The surface covered by this binder lay across several strands and loops of the 3'-phosphoesterase domain of a DNA ligase D protein from a Planctomycetota bacterium. It was largely polar and rich in arginine, with an exposed phenylalanine among the charges. The binder was a 90-residue miniprotein that met it with two helices. All structures and binding effects described here came from computation, and none was measured.

Target sequence: MDGSPRAFVVQEHQVAPGDLHYDLMIEAGEVLVTFQLDEAPRAEGVVGRRSFDHRRRYLDYEGPISQDRGEVRIWDRGQVEDLEGDPRASSYRLRFSGRRLRGEWALHEAGERVRLARESA

Starting binder sequence: SAEELEELLDELEELMYMVERMFNMIEDMLERMYRRLVRSGGGNSPLIRMVRMMIERVRRLKKEFYRMLREMDMVIEREQEREMERRRRR

Co-folded model of the target and the binder:
């Protein structure tokens, strides 16, 4: 069964000076399954948390977030192919086709935390 | 009106962020307590078990709260779509 590609975006979210995180958002139907990452994605791995589902408008949005929640800029975007599982699974293997993120990666959830890292072949 | 529904969606999103921040703070505090108790006492003490149970319960409550808020968001979005269609028809 082929995996239909999903849109994804990684938004750099500058909440305040010195307060920065990265939101990975992956299309799942009418919403974006969202992970708040502590750092920009790196092959060695980054940690974060699963967040609430976001509105699809964030696939293309850059600019201020209301109520003084800072600003977002698109750090990367493109397509994701499911290799094993899906964005809601506790273990999810995916292939990024973005400008910065490419190749096979995995998201693993344990307790309150998630870890995103590139996979070795 | 469409403008009022958009404002409600923005307010609901603010609530989602506030709830997320609150639950994450609670989880972080409980995790720090858990690690400290394990480091100092270790083992299977009643207090360590209680803190572990509290962490699991807080996580479940967070998921339930997000589910409810997402349902409200979807209802509002459907109403916004109906309002937009009414404007196209005049």

At the outset, the binder's first helix made most of the contacts. Its E6, D10 and E13 formed salt bridges with the target's R55, and farther along its E27 and D28 paired with the target's R49. Between these groups, binder M16, Y17 and E20 lay against target F52, as did Y66 from the second helix. A script chose the substitutions, and each trial was compared with the working design, the best one found up to that point.

The first trial, N24W in the binder's first helix, was predicted to improve binding. The asparagine had rested against target R49 alone, whereas the tryptophan covered both R49 and Q36. An indole ring offers a broad face to the flat ends of arginine and glutamine side chains, which probably suited this stretch of strand. Binder E13 also gained contact with target F52, and binder E27 stopped pressing on the like-charged target E112. W24 entered the working design.

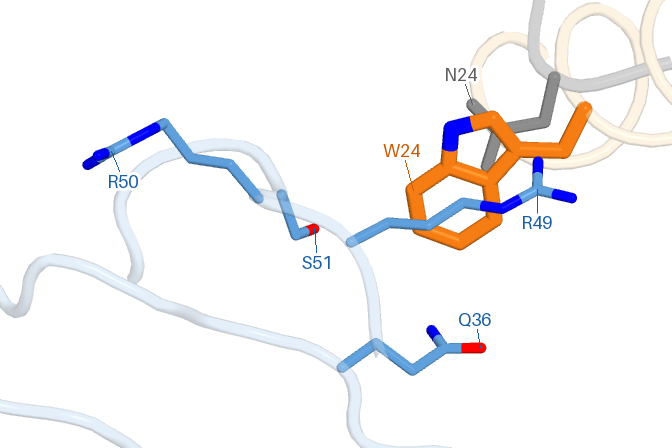
N24W beside target Q36, R49, R50 and S51, with the old side chain in gray, the new one in orange and target residues in blue. These views use one predicted model apiece and draw its polar contacts as dashes; a bond that most other predictions lack is treated as absent in the text.

The pair E6D and E31S scored level with the working design and was not kept. The shorter aspartate gave up the salt bridges from binder position 6 to target R55 and R57, and the serine gave up the one to target R113. New links from binder E14 to target S66 and from binder R70 to target D53 may have compensated. It is also possible that the lost pairs were worth little, since water competes well for charges at the rim of an interface.

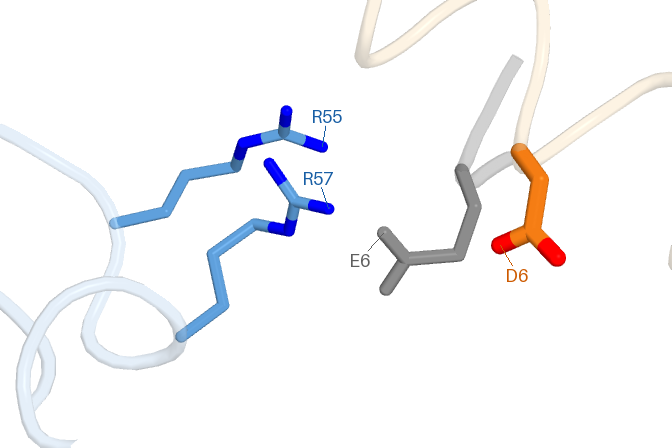
E6D with target R55 and R57.

M74I, in the second helix, left predicted binding essentially unchanged. Neither methionine nor isoleucine made lasting contact with the target, and the working design kept its methionine.

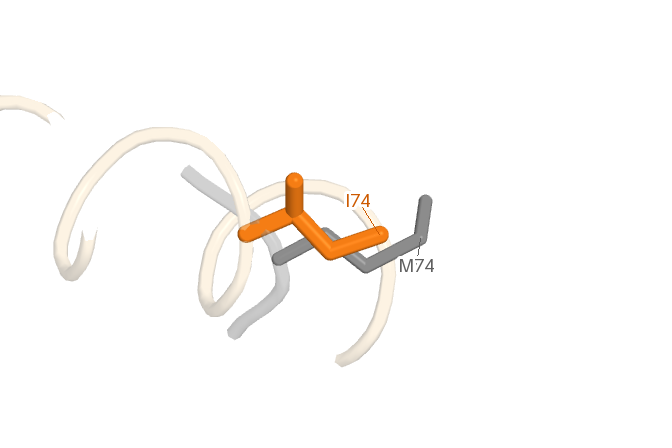
M74I, with no target residue near enough to be drawn.

Together, E13R, E31R and L69M were predicted to impair binding severely. Binder E13 had paired with target R55 and hydrogen-bonded to Y58, binder E31 had paired with target R113, and binder L69 had touched target F52. The variant could not be placed reliably on the target, so its contacts were unknown. Turning acids into arginines opposite target arginines would be expected to cause repulsion, although no single substitution could be blamed.

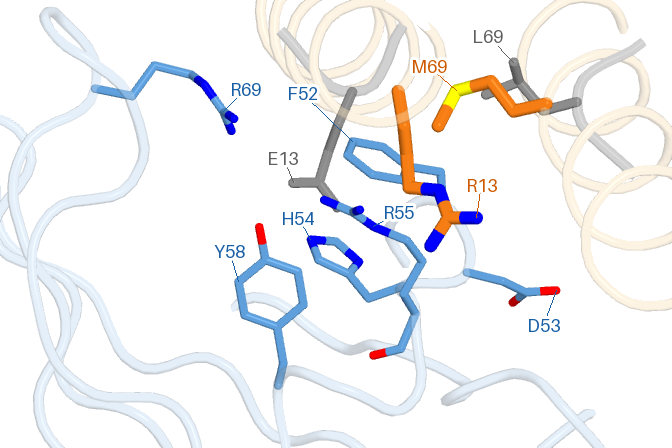
E13R and L69M near target F52, R55, Y58 and R69, with the variant laid onto the earlier design's pose.

The combination of M16D, K63Y and D73N scored far below the working design. The binder adopted a different pose, in which D16 paired with target R49, Y63 lay against target R49 and R113, and N73 touched target F52. Before, M16 had given F52 a nonpolar neighbor, K63 had only grazed target E112, and D73 had sat near the like-charged target D53. Placing a carboxylate against the phenyl ring may have unsettled the original arrangement, but the three effects could not be separated.

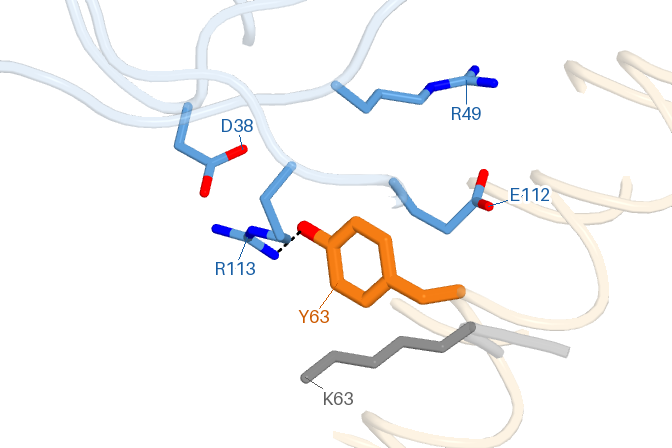
K63Y with target D38, R49, E112 and R113, with the old binder laid onto the new pose.

E11D, E14A and Y17F, all in the first helix, were computed to be favorable as a set. Binder position 11, previously without a steady partner, now hydrogen-bonded to target Q67. The small A14 settled against target Q67 and R69, where the glutamate had only brushed S66 and R69. F17 kept the tyrosine's contacts with target F52 and R69 and added H13 and V15, and binder R21 also came to rest on that valine. Removing a hydroxyl and a long acidic side chain plausibly let the helix fit more closely. The credit belonged to the group, and all three were carried forward.

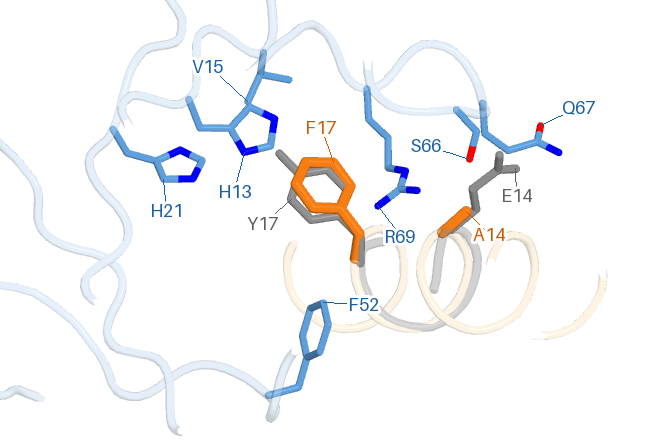
Y17F and E14A among target H13, V15, F52, Q67 and R69.

R21K made no appreciable difference to predicted binding. The binder's arginine had lain on target V15 and formed a salt bridge with D19, while the lysine made only glancing contact with either. Binder E27 meanwhile paired with target R49. The particular reach of arginine seemed dispensable here, though the working design retained it.

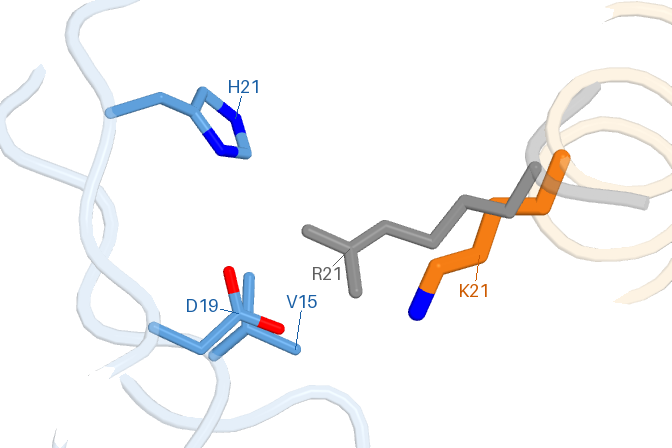
R21K with target V15, D19 and H21.

A variant carrying F17L and E27D was predicted to impair binding. Of the target residues around the phenylalanine, H13, V15, F52 and R69, leucine reached only R69, and binder R21 lost its hold on target V15 and D19. Binder D27 remained close to target E112, still acid against acid. The shrunken contact suggested that position 17 needed the span of a ring, although E27D may have shared the cost.

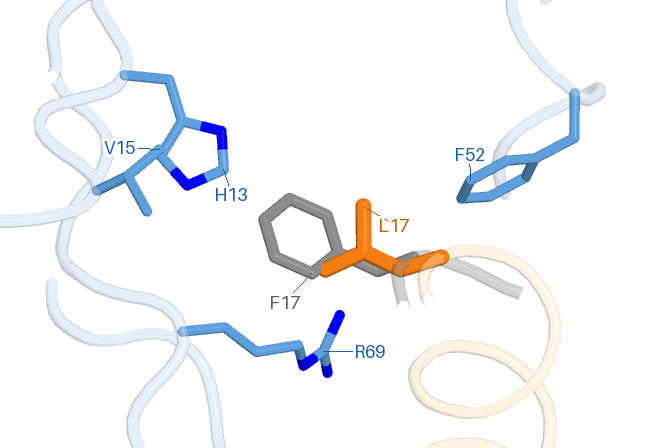
F17L with target H13, V15, F52 and R69.

E6N, E20R and K62T together also scored below the working design. Binder N6 no longer paired with target R55, nor T62 with target E112, and binder R21 again parted from target V15 and D19. R20 preserved the glutamate's contacts with target S51 and F52 except for the hydrogen bond to the F52 backbone. The variant also brought more positive charge to an arginine-rich surface, so several small penalties may have accumulated.

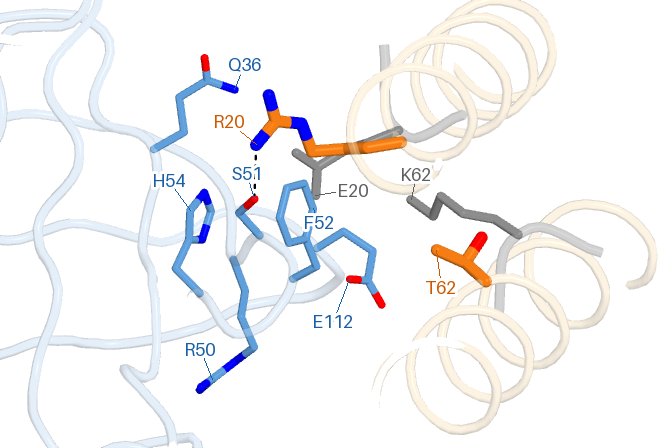
E20R and K62T with target S51, F52 and E112 among the surrounding residues.

D10Q with F17I was computed to be strongly unfavorable, and no trustworthy model of the complex emerged. The substitutions removed the charge that binder D10 had offered to target R55 and the ring that had spanned target H13, V15, F52 and R69. Isoleucine is also branched close to the backbone and cannot present a flat face. Either change, or both, could have caused the decline.

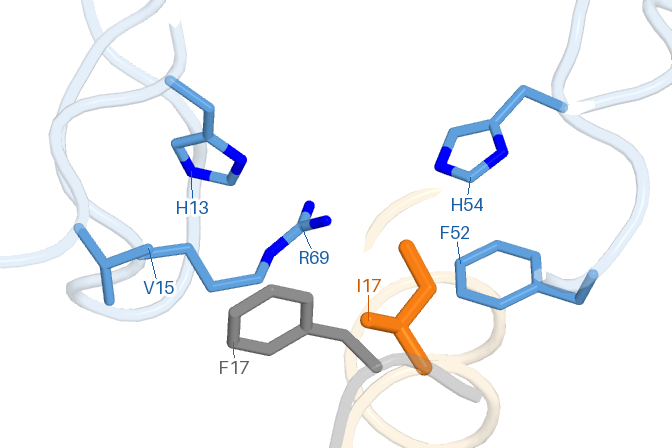
F17I near target H13, V15, F52 and R69, with the variant laid onto the earlier design's pose.

A large predicted loss of binding followed from E20D, R21S and D28F. Binder D20 still hydrogen-bonded to target S51 and gained a salt bridge with R49, but it lost the bond to the F52 backbone. S21 and F28 found no steady partners, which removed the links to target V15 and D19 and the salt bridges from position 28 to target R49 and R113. Farther away, binder D10 separated from target R55, suggesting that the disturbance had spread along the helix.

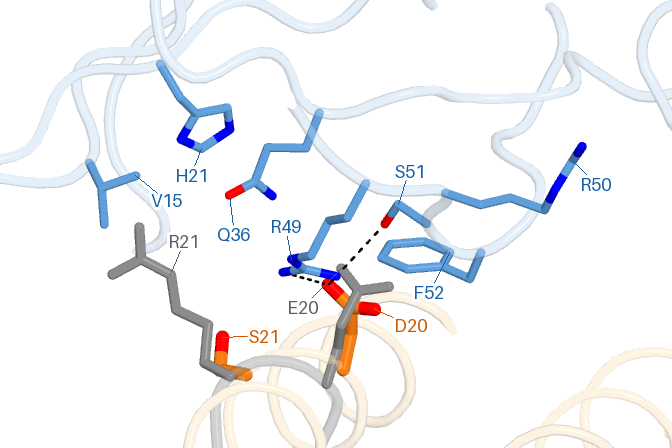
E20D and R21S with target V15, H21, R49, S51 and F52.

On its own, E13I scored far below the working design. The binder's glutamate had lain against target F52, Y58 and R69, paired with R55 and R69, and accepted a hydrogen bond from Y58. Isoleucine barely reached Y58 and R69. Binder E6 and D10 also lost their salt bridges with target R55, and new pairs elsewhere did not make up the deficit. Both the missing polar contacts and the awkward shape of a beta-branched side chain could have contributed.

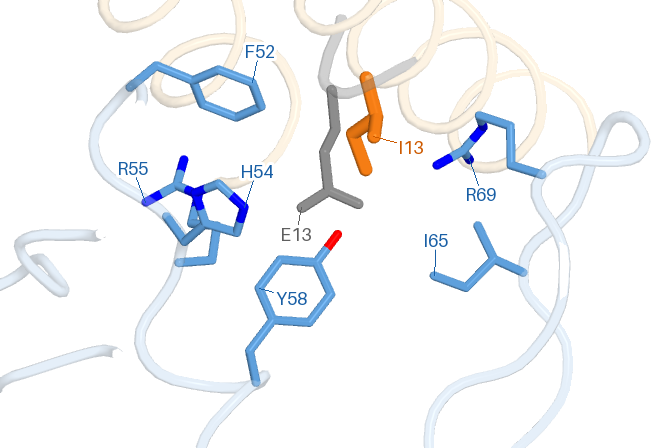
E13I with target F52, R55, Y58 and R69.

M18R and F23I were jointly predicted to improve binding. The methionine had made no steady contact, but binder R18 donated a hydrogen bond to the backbone of target Q67, in the loop already engaged by binder D11 and A14. Position 23 did not engage the target with either side chain, though binder L69 now packed against target F52. The new hydrogen bond was the most visible explanation, yet an indirect effect of I23 on the packing of the helices remained possible. Both substitutions joined the working design.

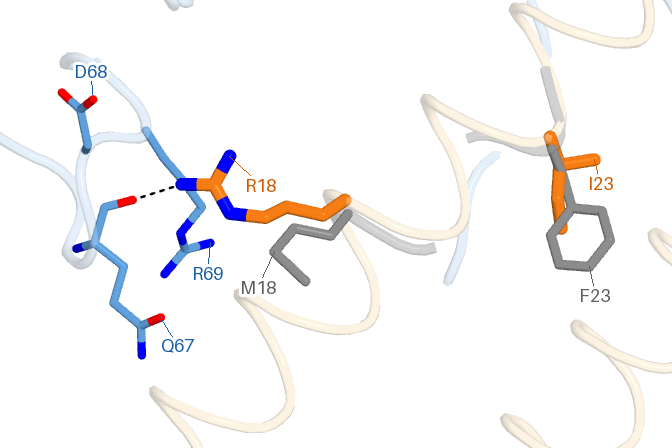
M18R and F23I, with target Q67, D68 and R69.

E13P was predicted to impair binding greatly, and the model gave no dependable placement for the binder. Proline could not reproduce the glutamate's bonds to target R55, Y58 and R69. It also lacks the backbone hydrogen needed within a helix, so it probably distorted the segment that carried the neighboring contacts.

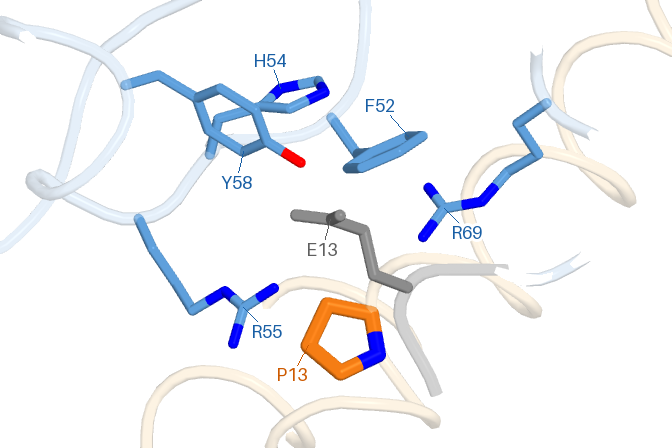
E13P near target F52, R55, Y58 and R69, with the variant laid onto the earlier design's pose.

The trial of E13L, R21K and D73L scored about the same as the working design and was not adopted. Binder L13 merely packed against target R55, but binder D10 switched from R55 to target S66 and R69, taking over one of the glutamate's partners. K21 kept the salt bridge with target D19, and L73 removed an acid from the vicinity of target D53. A charge at position 13 was therefore not indispensable in this setting. Leucine suits a helix better than isoleucine or proline, which may explain the contrast, although the accompanying substitutions could have offset a real loss.

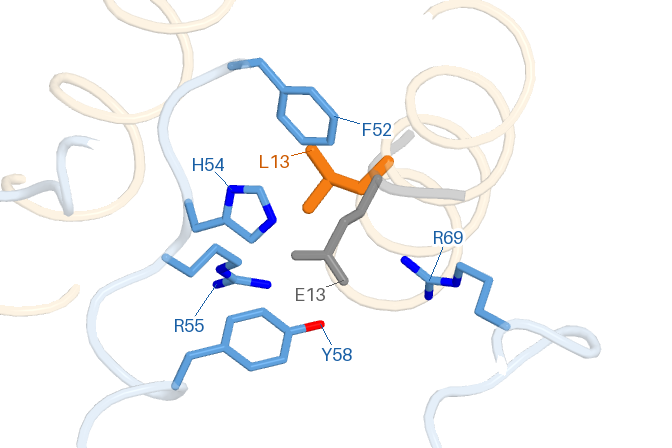
E13L with target F52, R55, Y58 and R69.

R39A combined with Y66N was computed to be highly unfavorable. Binder position 39 had no steady contact before or after. Binder Y66 had packed on target F52 and hydrogen-bonded to the backbone of R50, whereas the asparagine, still touching F52, bonded to target D53 instead. The pose shifted, and binder E13 lost its packing against target F52 and R69. The long aromatic side chain had probably helped hold the binder in register, though an effect of R39A on the fold was not excluded.

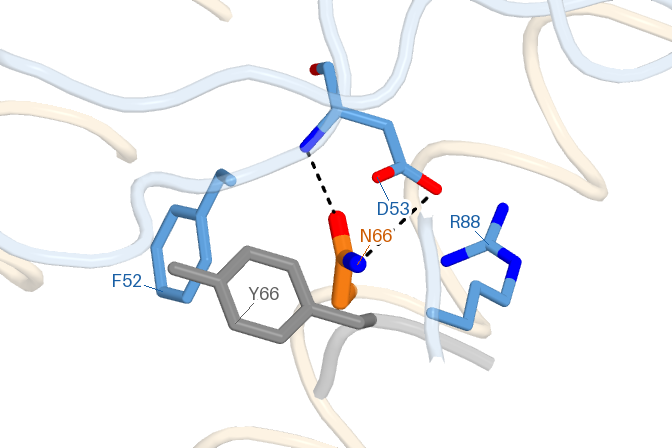
Y66N with target F52, D53 and R88, with the old binder laid onto the new pose.

With R18H, W24Y and E31S, the binder scored far below the working design. H18 preserved the hydrogen bond to the backbone of target Q67 and added contact with D68. Y24 stayed on target R49 and bonded to the R50 backbone, but no longer covered Q36 and S51. Binder positions 28 and 31 both lost their salt bridges with target R113. Because E31S had been tolerated in an earlier pair, the smaller ring at position 24 was a reasonable suspect, though it was not tested alone.

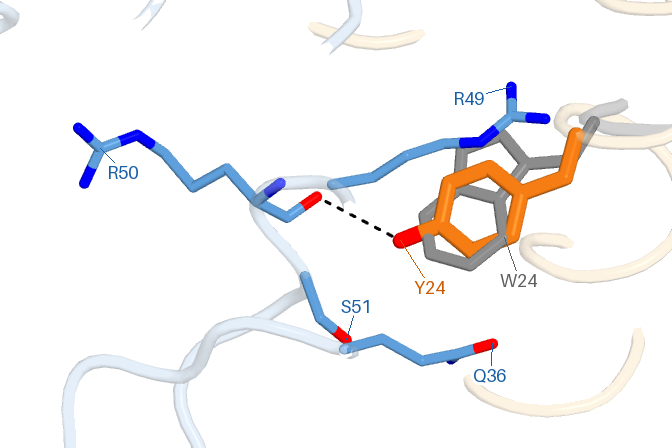
W24Y with target Q36, R49, R50 and S51.

The single substitution D10E was predicted to impair binding sharply. The aspartate had formed a salt bridge with target R55, and the glutamate variant yielded no reliable pose. Since the charge was unchanged, the extra methylene may have misplaced the carboxylate, but there were no contacts to confirm this or to explain so large an effect.

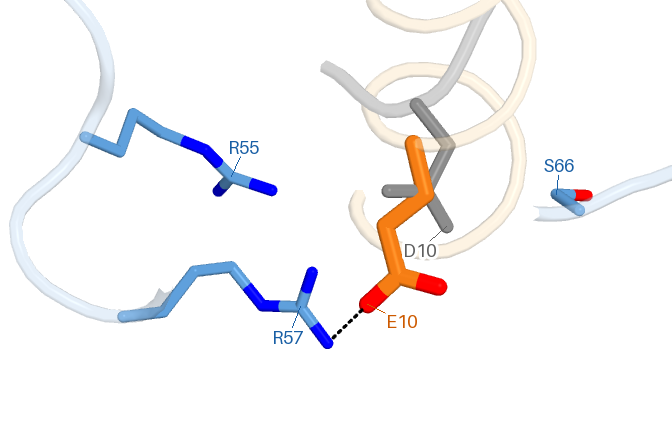
D10E with target R55, R57 and S66.

M74I, tried again on the current working design, was computed to be neutral and was not kept. The position still had no steady target contact, and the return of packing between binder F17 and target F52 brought no evident advantage.

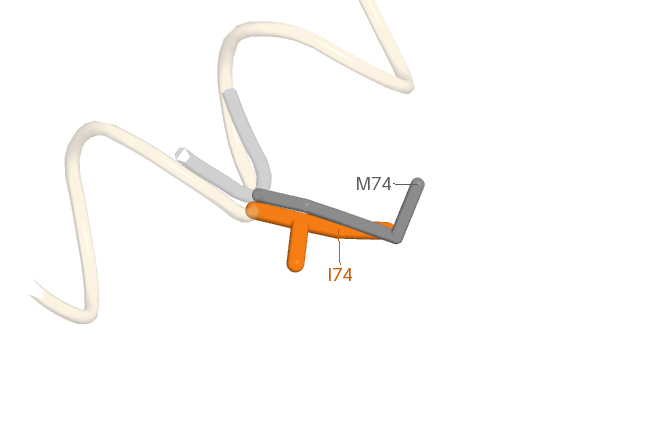
M74I in the binder, with no target residue close enough to show.

The best design overall was thus the one carrying E11D, E14A, Y17F, M18R, F23I and N24W. It scored far above the starting binder, and its interface was predicted with confidence.

Final binder sequence: SAEELEELLDDLEALMFRVERMIWMIEDMLERMYRRLVRSGGGNSPLIRMVRMMIERVRRLKKEFYRMLREMDMVIEREQEREMERRRRR

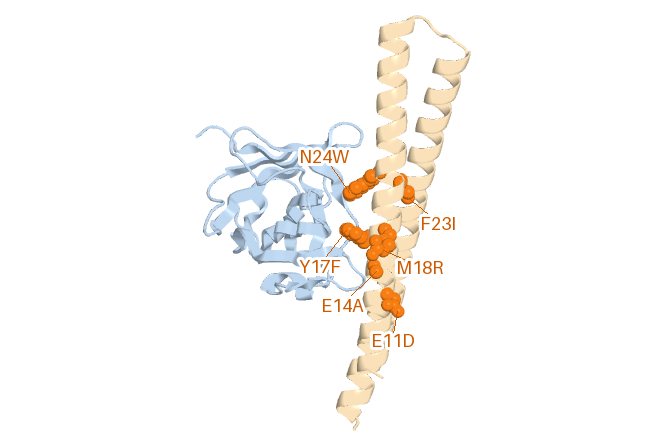
The whole final complex, with the target in pale blue, the binder in pale orange and the side chains that differ from the start as orange spheres.

For this target, the predictions favored a first helix that set broad aromatic side chains among well-placed acids. They favored tryptophan at binder position 24, over target Q36, R49 and S51, and phenylalanine at position 17, against target H13, V15 and R69. Around target F52, the best design kept binder M16, E20, Y66 and L69, with E20 and Y66 also bonding to the target's backbone. Binder D10 faced target R55, E13 bridged target R55, Y58 and R69, and D28 paired with target R49 and R113. The loop at target Q67 was best served by binder D11, a small A14 and the hydrogen-bond donor R18, although these were introduced only in combinations.

The clearest things to avoid, by the same predictions, were isoleucine or proline at binder position 13 and lengthening D10 to glutamate. Evidence from combined substitutions also argued against shrinking the rings at positions 17, 24 and 66, placing a charge at 16, removing the acid at 28, or setting arginines opposite the target's own. The predictions allowed more freedom at binder positions 6 and 31 on the rim, between arginine and lysine at 21, and at position 74, which made no steady contact with the target.